Researcher: The target is an SCP2 domain-containing protein from Caenorhabditis bovis, and the binder is a 65-residue minibinder. How does the starting design sit?

Target: MPSKELSSNFIFGVMRSEIEEGKNEALEKIKGVIEIRITVEGIEKLVFTFDLRSRPGIAKREKLEPKPDAMMTIEDENFVKICSGDLDPVQAFIMRKFVARGDFLLMQNIVAIIGQALRNERRRRREKAAQNPVPEITAHQRAQSVEQH

Starting design: DSELVKLFKKSLKAFKKNKNLSPEAKKQMILFLLLIISEQTNEGEDPEIIDEFFEQAEEFVKELQ

Here is the predicted structure of the unmutated complex.
């Protein structure tokens, strides 16, 4: 049976696009193989592997050999919170909200890049929606709303 | 109880008093110390000792708020 679609599936898709485009300079500073295992109620449901030893990198939904340089096992909910910025990854690790093995600095860098990619994707979608509004008299109302934020 | 735990706790107190370090820098330094200790203990150390290190680190990080 196919897996239930998880929020982390969307995150992987965004990150795969960043890796495959090869335009993210922060990714060029990262070398290594990172594996992320997503669990729901302690059961592994998804695996992402980012192979950044070469350019462009490779993103796969499988465990790659040899052993990764950094590995994380984390519940879907907590992974989403970390990537969205709602949960600090260092604090979450100290509180043992996820398990990590290997190069934790590499993992921190990847999580930060994923978070940036998600913020950029959300911005891009908002800009696209604004170019194609379902409007009435939205132009001056939108200007007033922006002033208050 | 452990001498290593006592040393870790003293290091946390010294980091807390250091005015030249940002809270983020203090968090990163504690994280690295914790990771070093965890790697040394992953090879068969007592889980209760690992728990004590994590508990001390968690308390420290909460106080950096």
């Amino acid at each position: 049976m196919p897996s239930k679609e998880l929020s982390s599936n969307f995150i992987f898709g965004v990150m795969r696009s960043e890796i495959e485009e090869g335009k993210n300079e922060a990714l060029e500073k990262i070398k290594g193989v990172i594996e992320i295992r997503i669990t729901v109620e302690g059961i592994e449901k998804l695996v992402f592997t980012f192979d950044l030893r070469s350019r462009p990198g490779i993103a796969k939904r499988e465990k790659l050999e040899p052993k990764p340089d950094a590995m994380m096992t984390i519940e879907d909910e907590n992974f989403v919170k970390i990537c969205s910025g709602d949960l600090d990854p260092v604090q979450a690790f100290i509180m043992r909200k996820f398990v990590a093995r290997g190069d934790f600095l590499l993992m921190q860098n990847i999580v930060a890049i994923i978070g940036q990619a998600l913020r950029n994707e959300r911005r891009r979608r908002r800009e696209k929606a604004a170019q194609n509004p379902v409007p009435e008299i939205t132009a001056h109302q939108r200007a007033q709303s922006v002033e208050q934020h | 109880d452990s001498e290593l735990v006592k040393l870790f706790k003293k290091s946390l107190k010294a980091f807390k008093k250091n005015k030249n370090l940002s809270p983020e820098a203090k968090k990163q330094m504690i994280l690295f110390l914790l990771l070093i200790i965890s790697e040394q203990t992953n090879e068969g150390e007592d889980p209760e000792i690992i728990d004590e290190f994590f508990e001390q680190a968690e308390e420290f990080v909460k106080e950096l708020q």

Modeller: Its second and third helices face the target, whose residues here are those numbered 88 and above. The binder's Leu31, Phe32, Leu34, Leu35 and Phe54 cover a hydrophobic patch of Val90, Phe93, Ile94, Phe104 and Leu105. Lys27 and Asp51 form salt bridges with Asp88 and Arg96, respectively. Every structure and effect on binding described here is computed, not measured.

Researcher: What happens with Phe32Gln and Leu35Lys?

Modeller: The pair is predicted to weaken binding. Phe32 lies against Leu105, and Leu35 against Phe93 and Phe104. Polar replacements probably suit that greasy surface poorly, though the variant has no reliable pose to inspect.

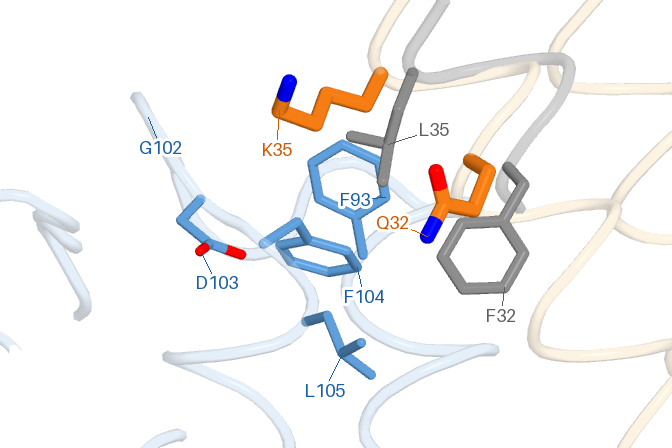
Leu35Lys and Phe32Gln near the target's Phe93, Phe104 and Leu105, with old side chains gray, new ones orange and target residues blue. Throughout, dashed lines are the polar contacts of just the one model drawn; the text follows the consensus of the predictions, so the two can differ.

Researcher: And Phe32Thr with Leu34Phe?

Modeller: This is a poorer predicted binder, with an uncertain placement. Threonine may give up the contact with Leu105, while phenylalanine may crowd Ile94, which Leu34 touches.

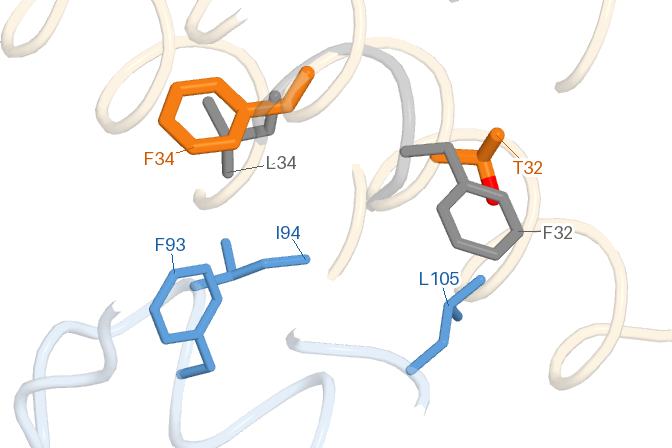
Leu34Phe and Phe32Thr beside the target's Phe93, Ile94 and Leu105.

Researcher: Leu35Asp and Asp51His?

Modeller: The design is less likely to bind, by the model, and finds no convincing pose. Plausibly, a charge is unwelcome beside Phe93 and Phe104, and histidine cannot replace Asp51's salt bridge to Arg96.

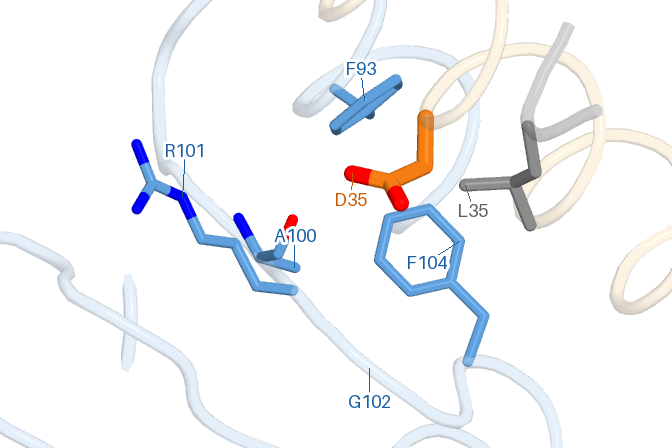
Leu35Asp near the target's Phe93 and Phe104.

Researcher: What about Lys27Leu, Gln28Lys and Phe54Glu?

Modeller: Together they are predicted to weaken binding, and the pose is unresolved. Gln28 only grazes Val90 and Gln108. Likelier costs are losing Lys27's bridge to Asp88 and swapping a ring that covers Phe93, Ile94 and Arg96 for an acid.

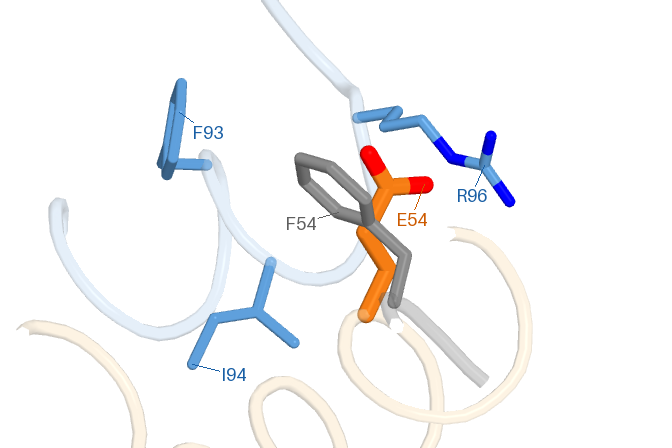
Phe54Glu, laid onto the earlier design's pose, with the target's Phe93, Ile94 and Arg96.

Researcher: How do Phe32Leu, Phe54Tyr and Glu58Lys fare?

Modeller: They make a poorer predicted binder, without a dependable pose. The first two are fairly conservative, whereas Lys58 reverses a charge beside Met95 and might repel nearby Arg96. None can be blamed individually.

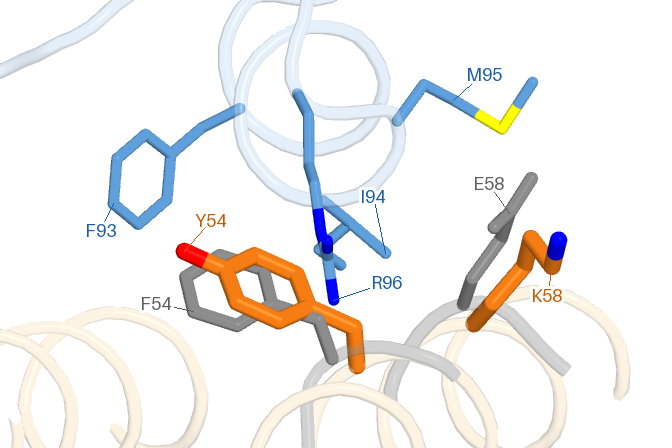
Phe54Tyr and Glu58Lys near the target's Phe93, Ile94, Met95 and Arg96.

Researcher: And Phe54Leu alone?

Modeller: Binding is predicted to weaken, and the placement is again unclear. In this design, the smaller leucine may cover Phe93, Ile94 and Arg96 less fully than the ring does.

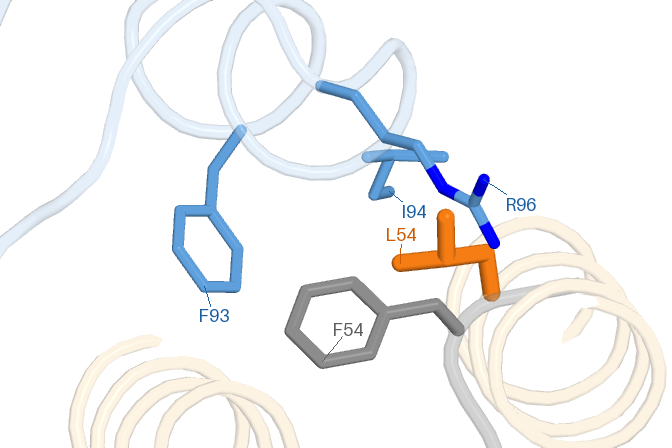
Phe54Leu beside the target's Phe93, Ile94 and Arg96.

Researcher: What do Leu34Ala and Glu59Asp do?

Modeller: They give a better predicted binder, which becomes the running best. Where Leu34 presses on Ile94, alanine just brushes Phe93 and Ile94. Position 59 has no lasting target contact either way. Lys27 gains Val90, while Phe32 loses Leu105 and Phe54 loses Phe93. Less bulk may let the helix settle, but the contacts don't clearly explain the gain.

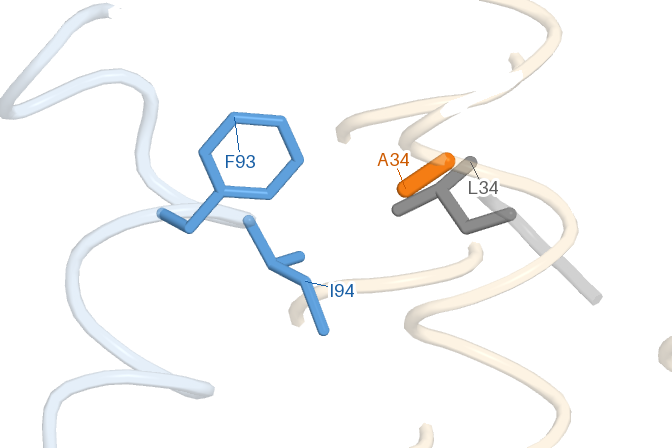
Leu34Ala facing the target's Phe93 and Ile94.

Researcher: From there, Phe54Ile and Glu58Leu?

Modeller: That design is much less likely to bind, by the model, and has no trustworthy pose. Phe54 rests on Ile94 and Arg96, and Glu58 on Met95. Branched isoleucine may fit awkwardly, and leucine removes an acid near the arginine.

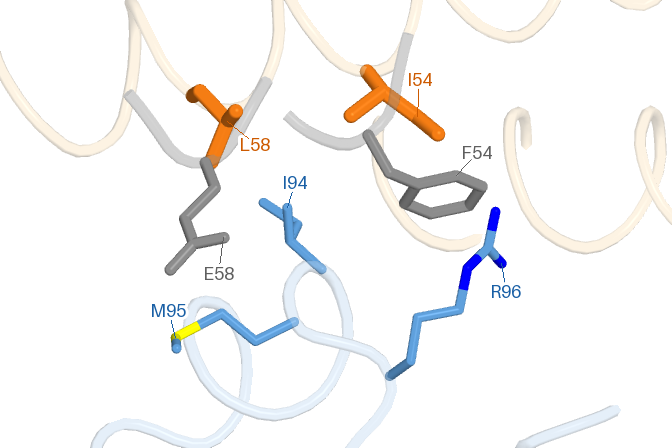
Phe54Ile and Glu58Leu near the target's Ile94, Met95 and Arg96.

Researcher: Phe54Leu with Glu58Phe?

Modeller: These are predicted to weaken binding sharply, leaving the pose undetermined. Those same contacts are at stake, and a hydrophobic group seems a poor exchange for Glu58, though position 54 changes too.

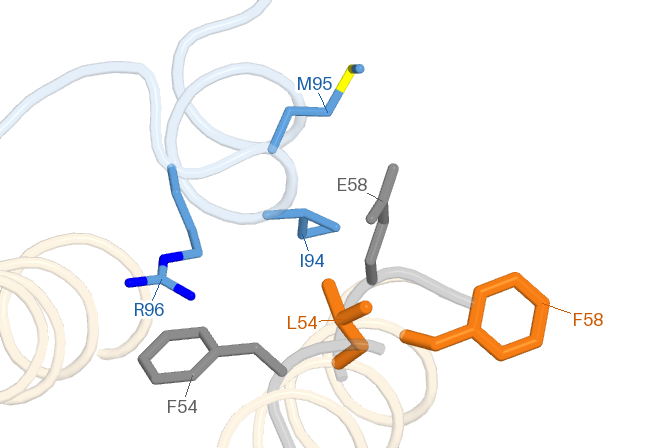
Phe54Leu and Glu58Phe beside the target's Ile94, Met95 and Arg96.

Researcher: What about Leu7Ser, Thr41Ile and Phe54Leu?

Modeller: The trio is predicted to strengthen binding greatly and becomes the running best. Unlike threonine, Ile41 engages the target, at Phe93 and Arg101. Leu54 keeps Ile94 and Arg96, and position 7, in the first helix, stays off the interface. The pose shifts: Ala34 meets Ile94 and Phe104, and Ser38 meets Phe104, while Lys27 leaves Asp88 and Val90, and Ile30 leaves Ile94. Ile41's added hydrophobic surface is a plausible cause, though it is never tested alone. Leucine at 54 evidently depends on its context.

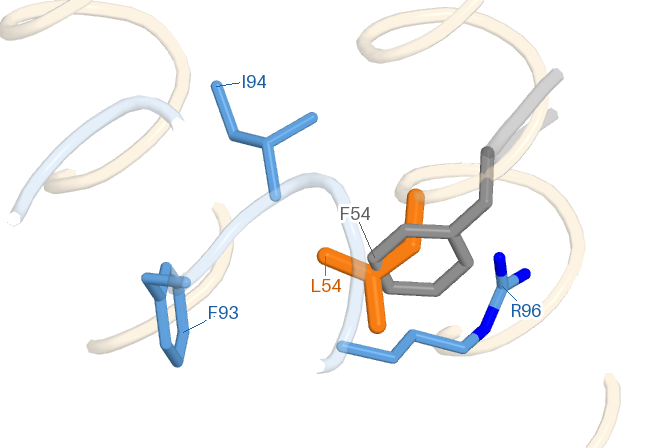
Phe54Leu with the target's Phe93, Ile94 and Arg96.

Researcher: Then Ser38Gly, Glu55Ala and Glu58Gln?

Modeller: The result is a far poorer predicted binder. Gly38 loses Phe104 and only skims Phe93, and Ala55 drops a faint contact with Arg96. Gln58 touches Ile94 and Met95 and hydrogen-bonds to Ile94's backbone, but lacks the salt bridge Glu58 now makes with Arg96. Lost charge and a helix loosened by glycine could both matter.

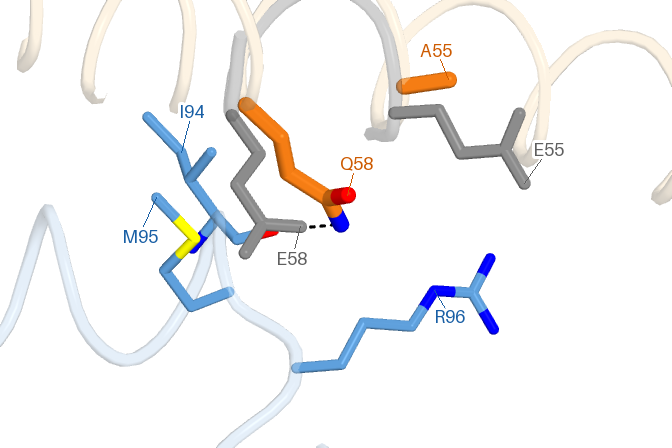
Glu58Gln and Glu55Ala near the target's Ile94, Met95 and Arg96.

Researcher: What does Gln40Met do?

Modeller: It makes the design much more likely to bind, by the model, and joins the running best. The contacts don't explain why: neither side chain consistently touches the target, and Val61 loses Ile94. Methionine might stabilize the binder's own fold.

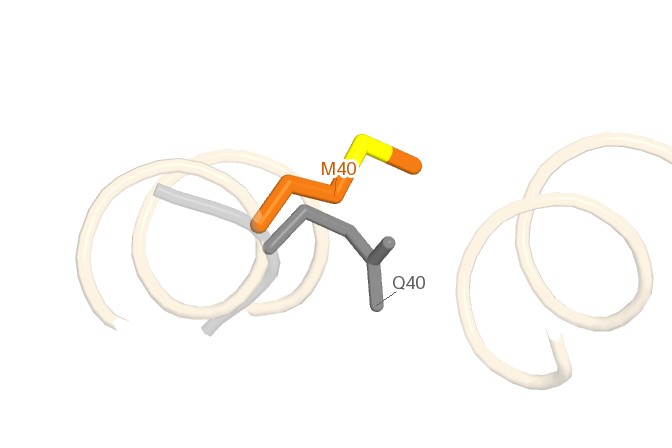
Gln40Met, with no target residue close enough to be drawn.

Researcher: Asp51Thr and Glu58Asp?

Modeller: Predicted binding weakens. Asp51 holds Arg96 through a salt bridge and a backbone hydrogen bond, whereas threonine hardly reaches it. The shorter Asp58 touches Ile94 instead of Met95 and Arg96. Leu54 gains Phe93, which apparently cannot offset the lost bridges.

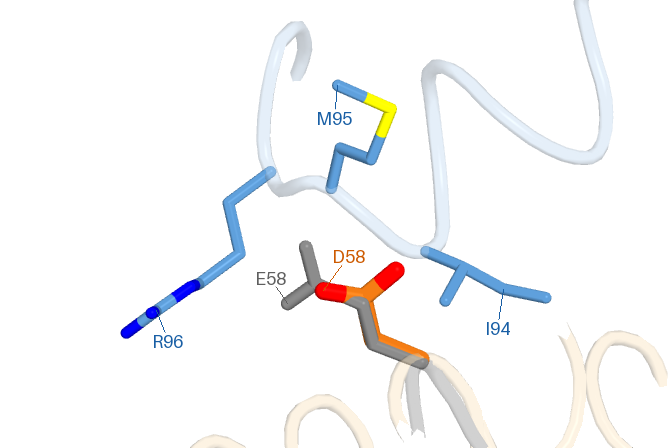
Glu58Asp beside the target's Ile94, Met95 and Arg96.

Researcher: How about Leu35Ser, Ile41Leu and Glu58Pro?

Modeller: This variant is far less likely to bind, by the model, and sits differently. Ser35 gives up Phe104 and Leu105, and Pro58 gives up Met95 and Arg96, probably distorting its helix too. Leu41 keeps Phe93 but trades Arg101 for Val90 and Phe104.

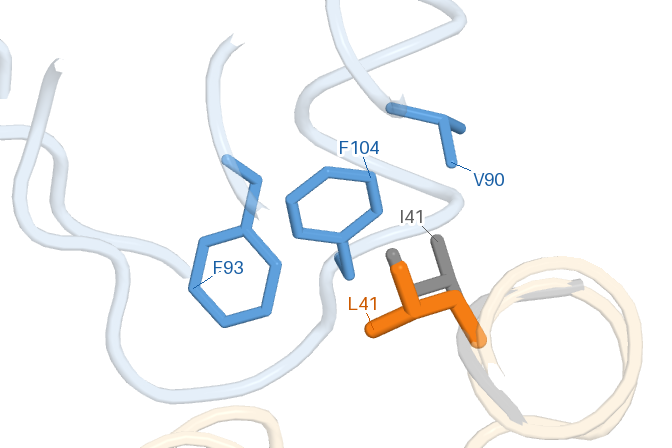
Ile41Leu, with the old binder laid onto the new pose, near the target's Val90, Phe93 and Phe104.

Researcher: And Leu31Tyr?

Modeller: It is predicted to weaken binding. Tyrosine reaches Val90, Phe104 and Gln108, but leucine's contact with Leu105 goes, as does Leu35's. That suggests the larger ring disturbs a snug fit around Leu105.

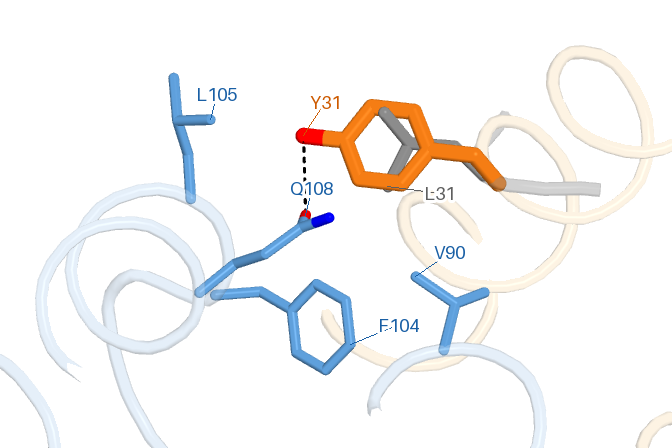
Leu31Tyr among the target's Val90, Phe104, Leu105 and Gln108.

Researcher: Ile30Tyr with Ser38Val?

Modeller: Predicted binding is essentially unchanged, so the running best stays. Tyr30 rests on Gln91, where isoleucine only brushes Val90 and Ile94. Val38 keeps Phe104 and adds Phe93. Leu54 gains Phe93 and Val61 regains Ile94, but Ala34 loses Ile94, so the changes may cancel.

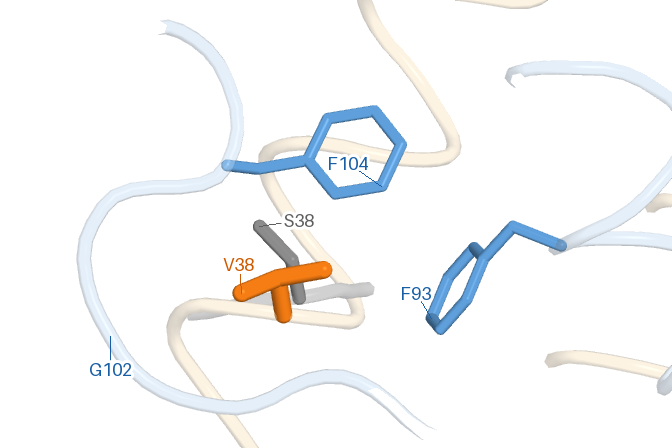
Ser38Val near the target's Phe93, Gly102 and Phe104.

Researcher: What happens with Ala34Leu, Leu35Ala and Asn42Asp?

Modeller: They yield a much poorer predicted binder that cannot be placed with confidence. Leu34 may crowd Phe93 and Ile94, while Ala35 is probably too short for Phe104 and Leu105. Asn42 hydrogen-bonds to Gly102's backbone, and aspartate lacks its side-chain donor.

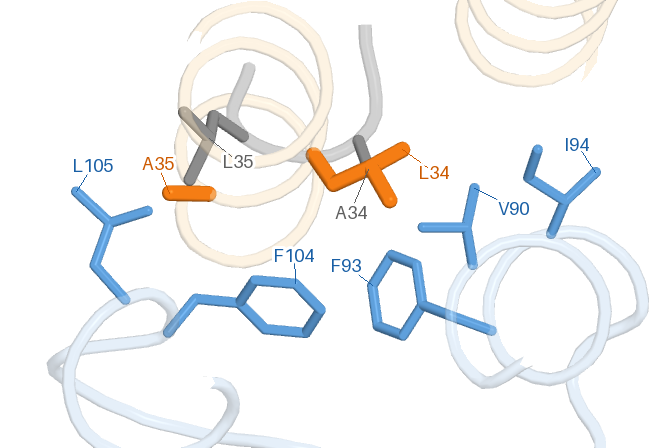
Ala34Leu and Leu35Ala facing the target's Phe93, Ile94, Phe104 and Leu105.

Researcher: Which design comes out best overall?

Modeller: The one from the Gln40Met round, which also carries Leu7Ser, Leu34Ala, Thr41Ile, Phe54Leu and Glu59Asp. It is a far better predicted binder than the start, with a confidently modelled interface.

Final design: DSELVKSFKKSLKAFKKNKNLSPEAKKQMILFLALIISEMINEGEDPEIIDEFLEQAEDFVKELQ

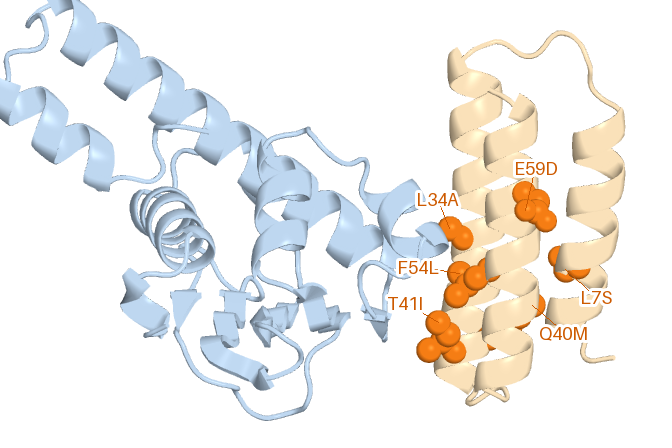
The final complex, with the target pale blue, the binder pale orange and side chains that differ from the start as orange spheres.

Researcher: So what does this target want from a binder?

Modeller: The predictions favor a close hydrophobic fit with polar anchors at its edge. On the binder's second helix, that means leucines at 31 and 35 for the target's Leu105 and Phe104, a small residue at 34 over Phe93 and Ile94, and Ile37 and Ile41 against Phe93. Serine or valine at 38 meets Phe104, Asn42 bonds to Gly102's backbone, and methionine is favored at 40 despite lying off the interface. On the third helix, Leu54 and Ala57 cover Ile94, Val61 meets Gln91, and Asp51 and Glu58 both pair with Arg96.

The predictions disfavor tyrosine at 31, bulk at 34, polar or tiny residues at 35, an acid at 54 and removing or shortening the acids that reach Arg96. Most of those preferences are inferred from combined substitutions, so they are less certain than the results at 31 and 40.